# Eavesdropping on an interface: a nanobody against UPF0235 protein BHV42_02365

Our target was the bacterial UPF0235 protein BHV42_02365, possibly a single domain of it: MLKATKDGQVLLLRISPNASKNKIIKTSDGIKIKITAQPIDGKANKALIEFLSKQFKVPKSYFEIIRGETSKDKSVLINNIDAEKVNQINEMLNNIK

The starting nanobody, numbered sequentially along its chain, was: ELQLVESGGGLVQAGGSLTVSCAASGDISRYILMGWSRQAPGKERELVAEIFSEGFTNYADTVKGRFTISRDNAKNTLYLQMNSLKPEDTAMYYCAARGSRRYSGGKIHWGQGTQVTVSG

Here is the predicted structure of the unmutated complex.
């Protein structure tokens, strides 16, 4: 679920790198993102943002990683999205699996 | 530039409690995210706990149920209450604050750290 803040919506997620395909998985512990990219060095972060941008239909520039740039556990801020988009994303995340 | 100063570290017996504090030189209410990280010798720095400006918290699995993060915007202070301490909690504890790109360019402000040592 997205968490509302003064500066936008925050998504807490965990990265599972070296996957065969990019995929969002809902687990009992939260949202896990499988990413095919390997290194943590910014390429995986670009791939993550690109994937989320396509999945949520939100421009890449609206995303920023505010914690965990070099960690599998990340806090991602999504700015400039309205309540309708927030509801769409939350519905999508709730319906995974 | 925001300055962060940790205090309250020290030596404590296993099973004991300790509160560490982080005093900020300015208004912390504008920082979307504040948190505590720790680094033990020979290990990478790891997130311990974080708190968002709206009060949402997140904890590392290793501290859930034992540690509590809080922030007091009126006092410009971040706290970490640590209960049921274990020798594995021994580390230098660092305070951090981050705004969104629009607020401070997304820069992370770090303190210098406070040492917590848990003896068994």
């Amino acid at each position: 679920m997205l968490k509302a803040t003064k500066d936008g919506q925050v998504l807490l997620l965990r990265i599972s790198p070296n996957a065969s395909k990019n995929k969002i998985i809902k687990t009992s512990d939260g949202i896990k993102i499988k990413i095919t990219a390997q290194p943590i060095d910014g390429k995986a972060n670009k791939a993550l943002i690109e994937f989320l941008s396509k999945q949520f239909k939100v421009p890449k520039s609206y995303f920023e990683i505010i914690r965990g740039e070099t960690s599998k556990d990340k806090s991602v801020l999504i700015n400039n999205i309205d309540a309708e988009k927030v509801n769409q994303i939350n519905e999508m995340l709730n319906n995974i699996k | 530039e925001l300055q962060l100063v940790e205090s309250g570290g020290g030596l404590v017996q296993a099973g004991g409690s300790l509160t560490v504090s982080c005093a900020a030189s300015g208004d912390i209410s504008r920082y979307i995210l504040m948190g505590w990280s720790r680094q033990a010798p020979g290990k990478e720095r790891e997130l311990v706990a974080e708190i968002f400006s709206e009060g949402f918290t997140n904890y590392a699995d290793t501290v859930k149920g034992r540690f509590t993060i809080s922030r007091d915007n009126a006092k410009n202070t971040l706290y970490l209450q640590m209960n049921s301490l274990k020798p594995e909690d021994t580390a230098m504890y660092y305070c951090a604050a981050r705004g969104s790109r629009r607020y401070s360019g997304g820069k992370i402000h770090w303190g210098q750290g406070t040492q917590v040592t848990v003896s068994g």

Every structure and binding effect here was computed, and none was measured.

## Round 1

We began with two substitutions in the binder, Phe52 to Ile in CDR2 and Ile108 to Lys in CDR3, and the pair was predicted to be neutral. The phenylalanine had rested against the target's Val10 and Leu12, whereas the smaller isoleucine reached only Val10. Position 108 went from grazing target Glu69 to having no lasting partner. Some packing was lost elsewhere, perhaps offset by a new salt bridge from binder Arg98 to target Glu64. The starting design stayed.

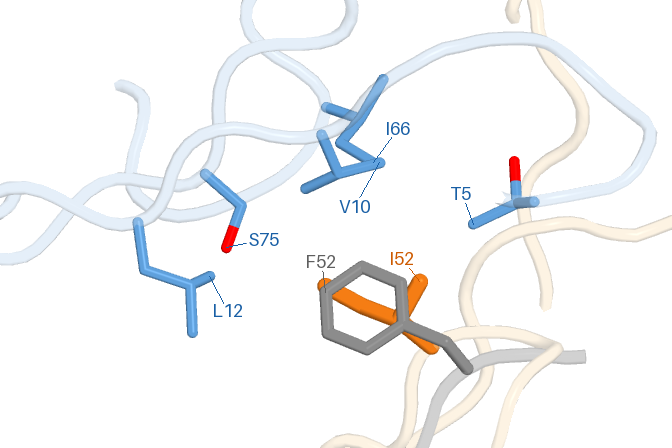
Phe52 to Ile, with the old side chain in gray, the new one in orange, and target residues including Val10 and Leu12 in blue. Throughout, dashed lines are the polar contacts of just the one model drawn; the description keeps to bonds found in a majority of the models.

## Round 2

Next came Ser100 to Arg in CDR3, which was predicted to be tolerated. Serine had touched only the target's Asp7. Arginine kept that contact and added three more target partners: packing with Leu77, a salt bridge to Glu64 and a hydrogen bond to Asn79. Notice that a busier side chain did not make a better design, possibly because other contacts slipped, including binder Ile32 against target Thr5. The substitution was not kept.

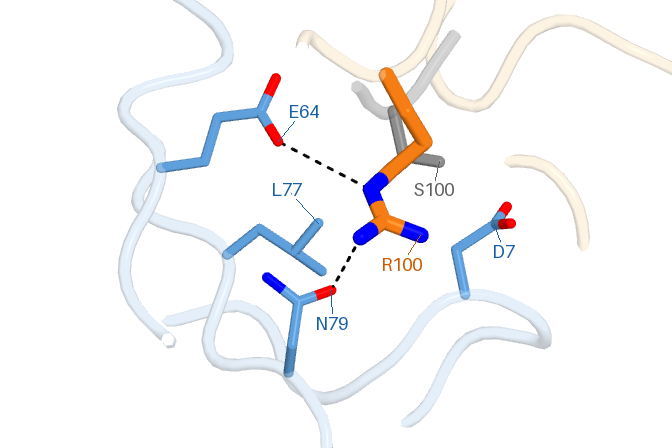
Ser100 to Arg among target Asp7, Glu64, Leu77 and Asn79.

## Round 3

At the same position, Ser100 to Thr left the modelled interaction about as strong as before. With its extra methyl group, threonine reached the target's Leu77 as well as Asp7. So three rather different residues fared alike here, which suggested a forgiving position. Serine remained.

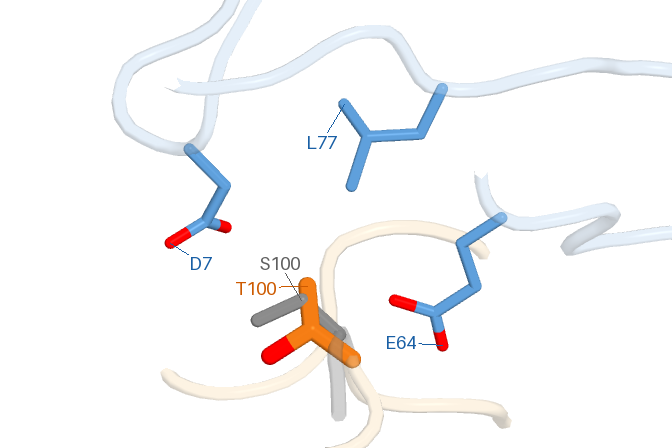
Ser100 to Thr beside target Asp7, Glu64 and Leu77.

## Round 4

Moving to CDR1, Ile32 to Gln was predicted to be severely damaging. Isoleucine had nestled among the target's Thr5, Asp7, Ile66 and Leu77; with glutamine, the nanobody could no longer be placed reliably. A polar amide was probably a poor match for this partly hydrophobic patch, and isoleucine was retained.

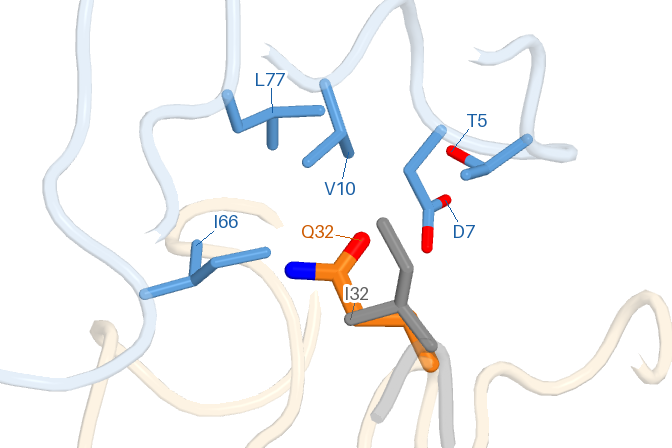
Ile32 to Gln with target Thr5, Asp7, Ile66 and Leu77.

## Round 5

With Ser53 to Asp in CDR2 and Tyr103 to Lys in CDR3, the modelled interface improved. Serine had only brushed the target's Thr5 and Lys6, while aspartate packed against both and hydrogen-bonded to the Lys6 backbone. Tyrosine had lacked a stable partner, but lysine lay against target Asp7.

Look at the charges: each new side chain sat by an oppositely charged residue of one target loop. That may have outweighed the backbone hydrogen bonds lost by binder Glu54 and Arg101, although we cannot divide the credit between the two substitutions. Both were carried forward in the best design so far.

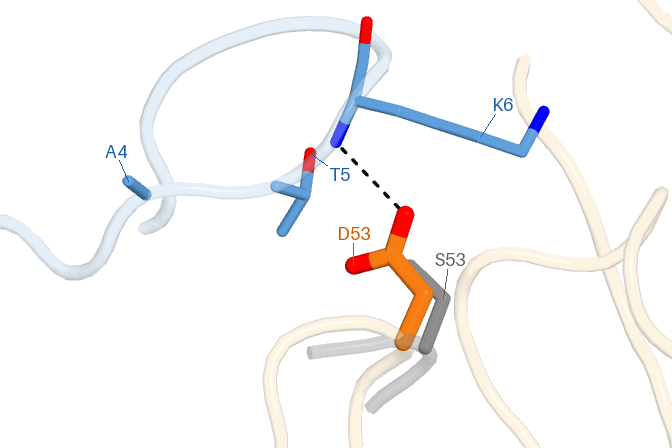
Ser53 to Asp next to target Ala4, Thr5 and Lys6.

## Round 6

A variant combining Asp53 to Asn with Arg98 to Gln, in CDR3, underperformed the best design so far in silico. Asparagine held the hydrogen bond to the target's Lys6 backbone but let go of Thr5. Glutamine still leaned on target Ile66, yet lacked arginine's salt bridge to Glu64 and its hydrogen bonds to the backbone of Ile65 and Ile66. Either loss could have mattered, and neither substitution was kept.

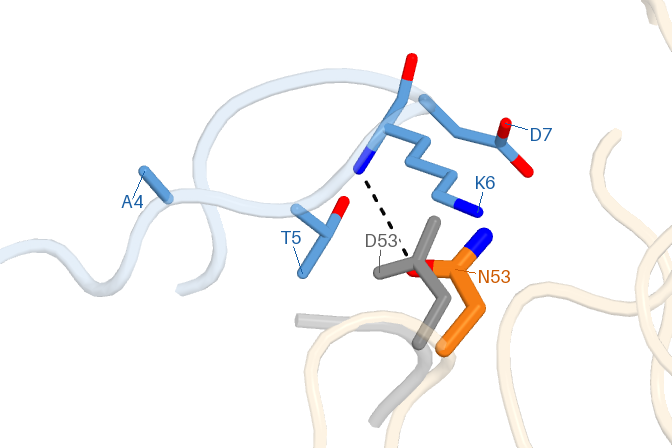
Asp53 to Asn near target Thr5, Lys6 and Asp7.

## Round 7

Then position 98 changed alone, Arg98 to His, and the modelled interaction got weaker. Histidine bonded to the target's Ile66 backbone and touched Arg67, but the links to Glu64 and Ile65 disappeared. A short, mostly uncharged ring apparently could not replace a long arginine that engaged several residues along the target strand. Arginine stayed.

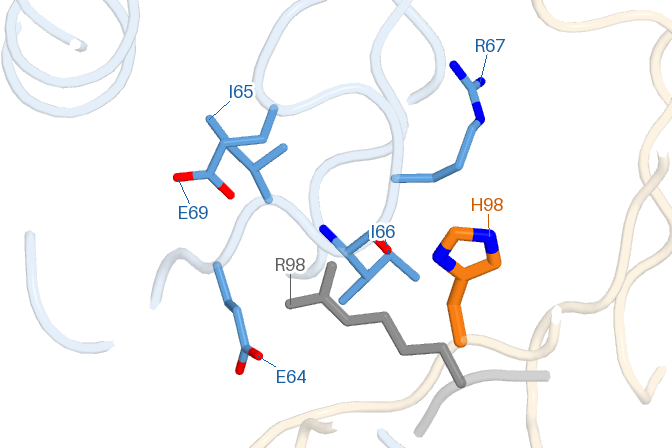
Arg98 to His along target Glu64, Ile65, Ile66 and Arg67.

## Round 8

Further along CDR3, Arg101 to Tyr was predicted to be strongly deleterious. Here we have a puzzle, because tyrosine preserved both the backbone hydrogen bond and the packing with target Glu64. Nearby, binder Arg98 switched its salt bridge from target Glu64 to Glu69, but the contacts did not really explain so large a penalty. The variant was dropped.

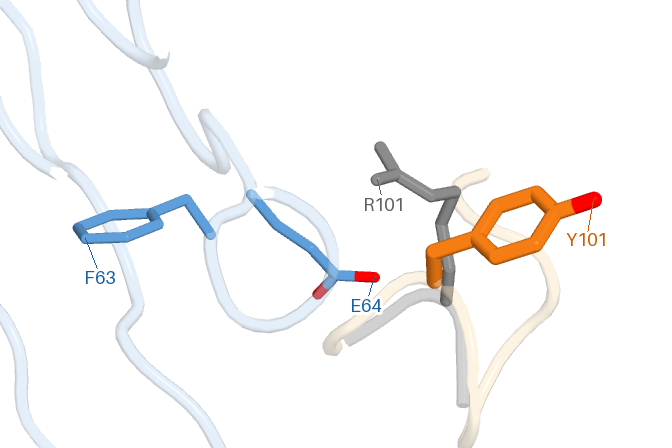
Arg101 to Tyr beside target Phe63 and Glu64.

## Round 9

Back in CDR2, Glu54 to Leu was predicted to be beneficial. Glutamate had lain against the target's Ala4 and Thr5 without forming a salt bridge. Leucine covered both and extended to Lys6. The likely lesson is that a charge with no partner is costly to pull out of water, whereas a hydrophobic side chain packs without that expense. Leu54 joined Asp53 and Lys103 in the best design so far.

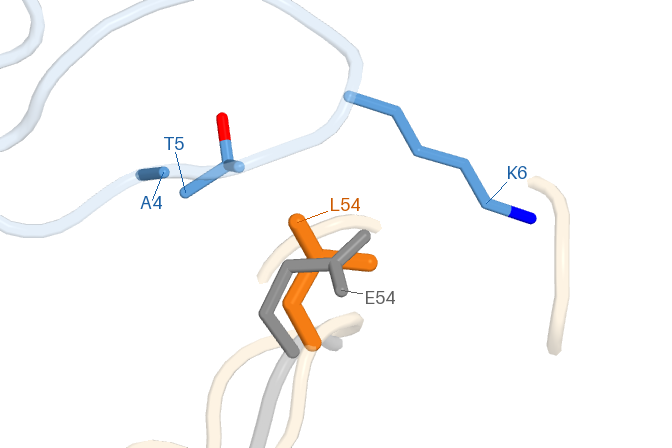
Glu54 to Leu against target Ala4, Thr5 and Lys6.

## Round 10

When Ile32 to Phe in CDR1 was paired with Asn58 to Asp in CDR2, the modelled interface deteriorated sharply. Phenylalanine kept isoleucine's partners and added target Ile66, and aspartate traded packing on target Leu12 for a salt bridge to Arg67. Those contacts sound attractive, but binder Arg98 lost its hydrogen bond to the target's Ile65 backbone. The larger ring may have crowded the site, though its effect cannot be separated from the aspartate's. Both were set aside.

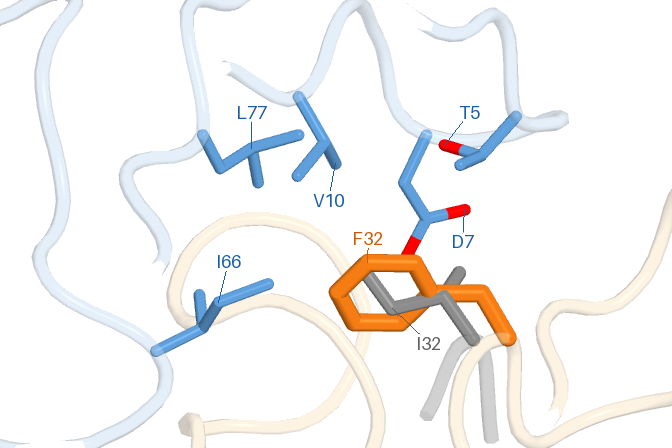
Ile32 to Phe among target Thr5, Asp7, Ile66 and Leu77.

## Round 11

Asp53 to Leu, together with the reversion Lys103 to Tyr, was predicted to be highly damaging. No trustworthy binding arrangement emerged. Aspartate had bonded to the target's Lys6 backbone, and lysine by now formed a salt bridge with target Asp7. The replacements could reproduce neither interaction, which plausibly loosened the hold on that loop. Neither was adopted.

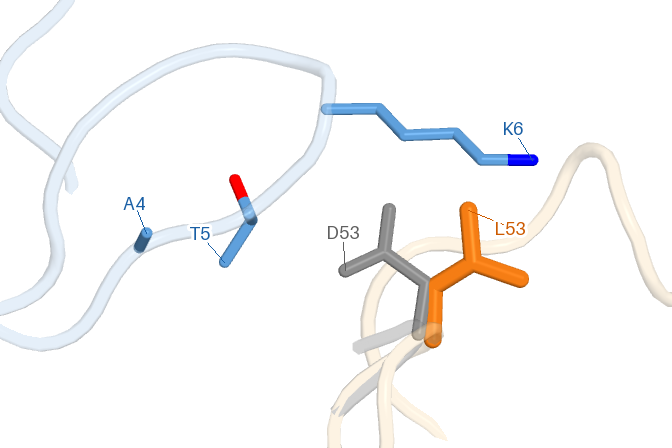
Asp53 to Leu, overlaid on the earlier design's pose, with target Ala4, Thr5 and Lys6.

## Round 12

The combination of Asp53 to Tyr and Arg98 to Ile underperformed by a wide margin in silico. Again the placement was too uncertain for us to read new contacts. The old residues had bonded to two separate stretches of target backbone, at Lys6 and at Ile65 and Ile66, so the pair probably removed two anchors at once. The best design so far was unchanged.

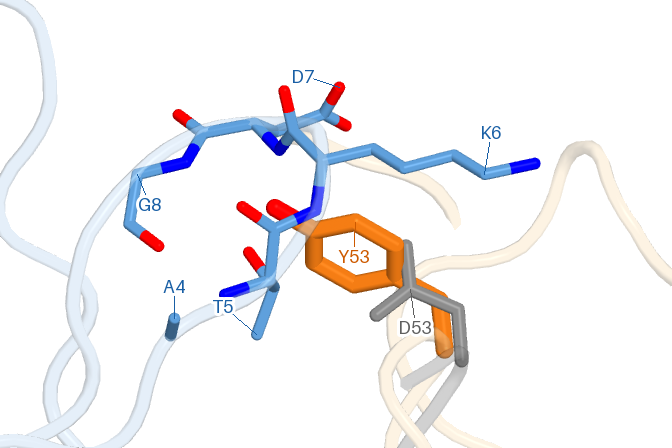
Asp53 to Tyr, superimposed on the earlier design's pose, near target Thr5, Lys6 and Asp7.

## Round 13

Two neighbours in CDR2 changed next, Phe52 to Val and Asp53 to Gln, and the result was predicted to be severely deleterious. The complex had no convincing geometry. Valine may have been too short to cover the target's Thr5 and Val10 as phenylalanine had, and glutamine too long for aspartate's place beside Lys6. Remember, though, that isoleucine at 52 had been tolerated in an earlier pair, so the ring itself need not have been essential. Both substitutions were discarded.

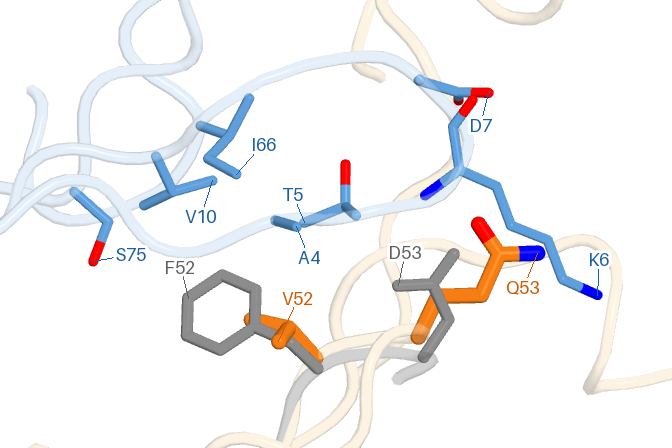
Phe52 to Val and Asp53 to Gln, placed on the earlier design's pose, with target Thr5, Lys6 and Val10.

## Round 14

With Arg101 to Trp, the modelled interaction became weaker. The backbone hydrogen bond to target Glu64 survived, but the packing against that residue was gone. Aromatic rings seemed ill suited to this polar spot, although size could not be the whole story, since tryptophan cost less than the smaller tyrosine had. Arg101 was retained.

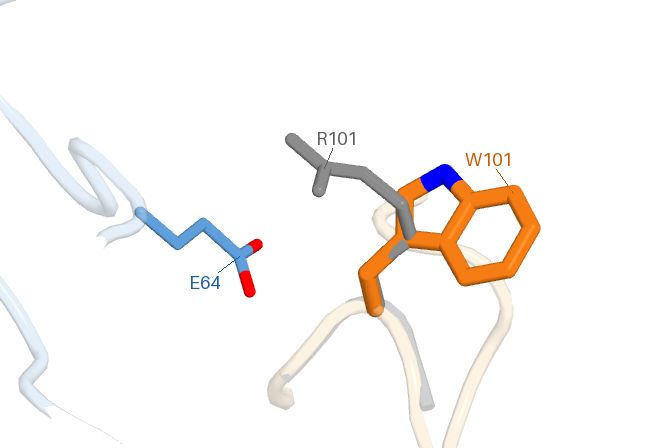
Arg101 to Trp beside target Glu64.

## Round 15

Leu54 to His in CDR2 came with Arg102 to Ser in CDR3, and the modelled interface deteriorated greatly. Of leucine's target partners, Ala4, Thr5 and Lys6, histidine kept only Thr5. Arginine had merely skimmed target Asn79 and Asn80, and serine found no regular contact. Binder Arg98 also lost much of its grip on the target's Glu64 to Ile66 stretch. Thinner packing at 54, a rearranged CDR3, or both could have been responsible, and the pair went no further.

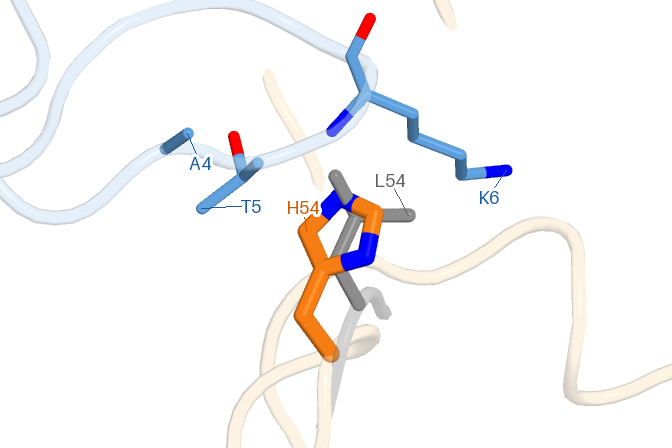
Leu54 to His next to target Ala4, Thr5 and Lys6.

## Round 16

Arg101 to Asn and Lys103 to Asn, both in CDR3, were together predicted to be neutral. Asn101 preserved the packing and backbone hydrogen bond with target Glu64 and added a side-chain hydrogen bond to it. Asn103 replaced the salt bridge to target Asp7 with a hydrogen bond and packing. So uncharged polar groups could apparently serve these two acids about as well as positive ones. With no clear gain, the best design so far stood.

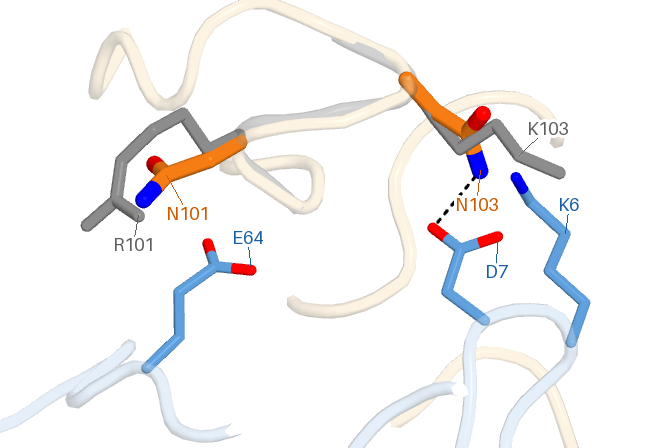
Arg101 to Asn and Lys103 to Asn with target Lys6, Asp7 and Glu64.

## Round 17

At the start of CDR2, Glu50 to Tyr was predicted to be very damaging. Glutamate had packed against the target's Arg67, formed a salt bridge with it and hydrogen-bonded to Ser75. The tyrosine variant yielded no dependable pose, probably in part because a neutral ring could not stand in for that carboxylate. Glutamate stayed.

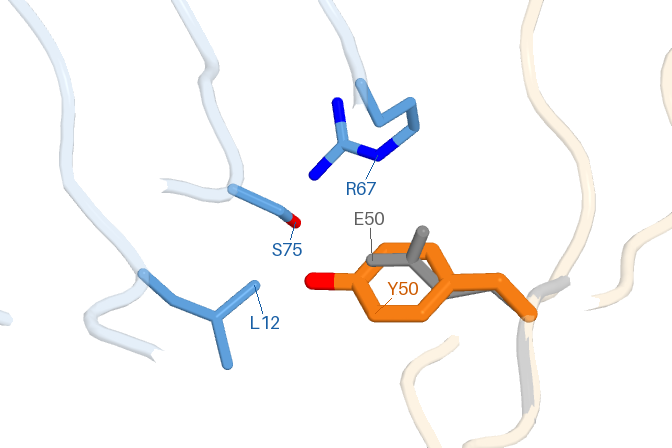
Glu50 to Tyr, mapped onto the earlier design's pose, with target Leu12, Arg67 and Ser75.

## Round 18

A design carrying Glu50 to Phe and Arg98 to Leu underperformed in silico. Phenylalanine settled against the target's Leu12 and Arg67, and leucine also met Arg67, but the salt bridges and hydrogen bonds of both original residues were lost. Hydrophobic contact seemed insufficient compensation. Why this pair suffered less than Tyr50 alone was not evident from the contacts. It was not carried forward.

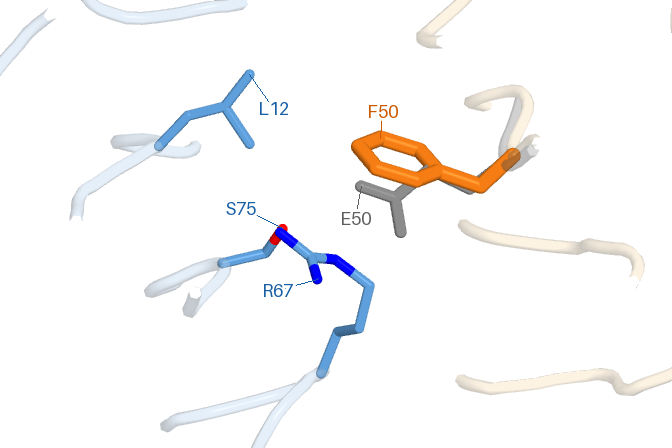
Glu50 to Phe among target Leu12, Arg67 and Ser75.

## The final design and what the predictions favored

The overall best design came from round 9 and carried Ser53 to Asp, Glu54 to Leu and Tyr103 to Lys. It far outperformed the starting nanobody in silico, and its interface was predicted with moderate confidence.

Its sequence was: ELQLVESGGGLVQAGGSLTVSCAASGDISRYILMGWSRQAPGKERELVAEIFDLGFTNYADTVKGRFTISRDNAKNTLYLQMNSLKPEDTAMYYCAARGSRRKSGGKIHWGQGTQVTVSG

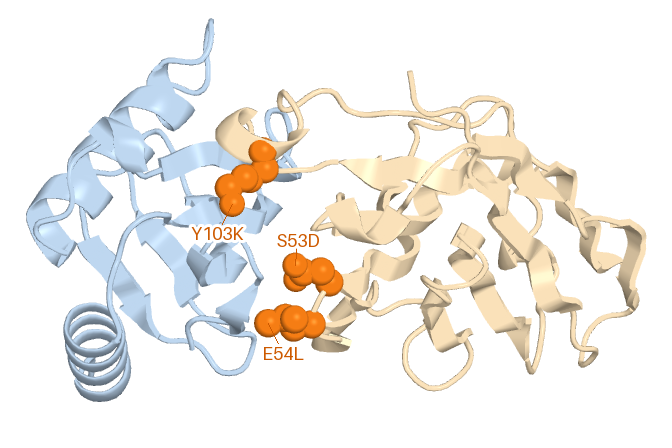
The whole final complex, with the target in pale blue, the binder in pale orange and the side chains that differ from the start as orange spheres.

So what did this target want from a binder? Along its Glu64 to Arg67 strand, the predictions favored two charged anchors. The binder's Arg98 reached target Glu64 and the neighbouring backbone, and its Glu50 engaged target Arg67 and Ser75. Every variant that replaced either one fared worse.

Around the target's Ala4 to Asp7, they favored a short hydrogen-bond acceptor at binder position 53, aspartate, and a hydrophobic leucine at 54. Positions 101 and 103, facing target Glu64 and Asp7, suited polar side chains, either positive or neutral, while position 100 accepted serine, threonine or arginine.

Hydrophobic packing completed the interface. The binder's Ile32 lay on target Thr5 and Leu77, its Phe52 on Thr5 and Val10, and its Leu33, Leu47 and Phe56, which were never varied, added further contact.

Finally, the predictions argued against glutamine at 32, aromatic rings at 50 or 101 and, on the evidence of paired substitutions only, larger residues at 32 or 53. They favored preserving the hydrogen bonds from Asp53 and Arg98 to the target's backbone over simply collecting more contacts.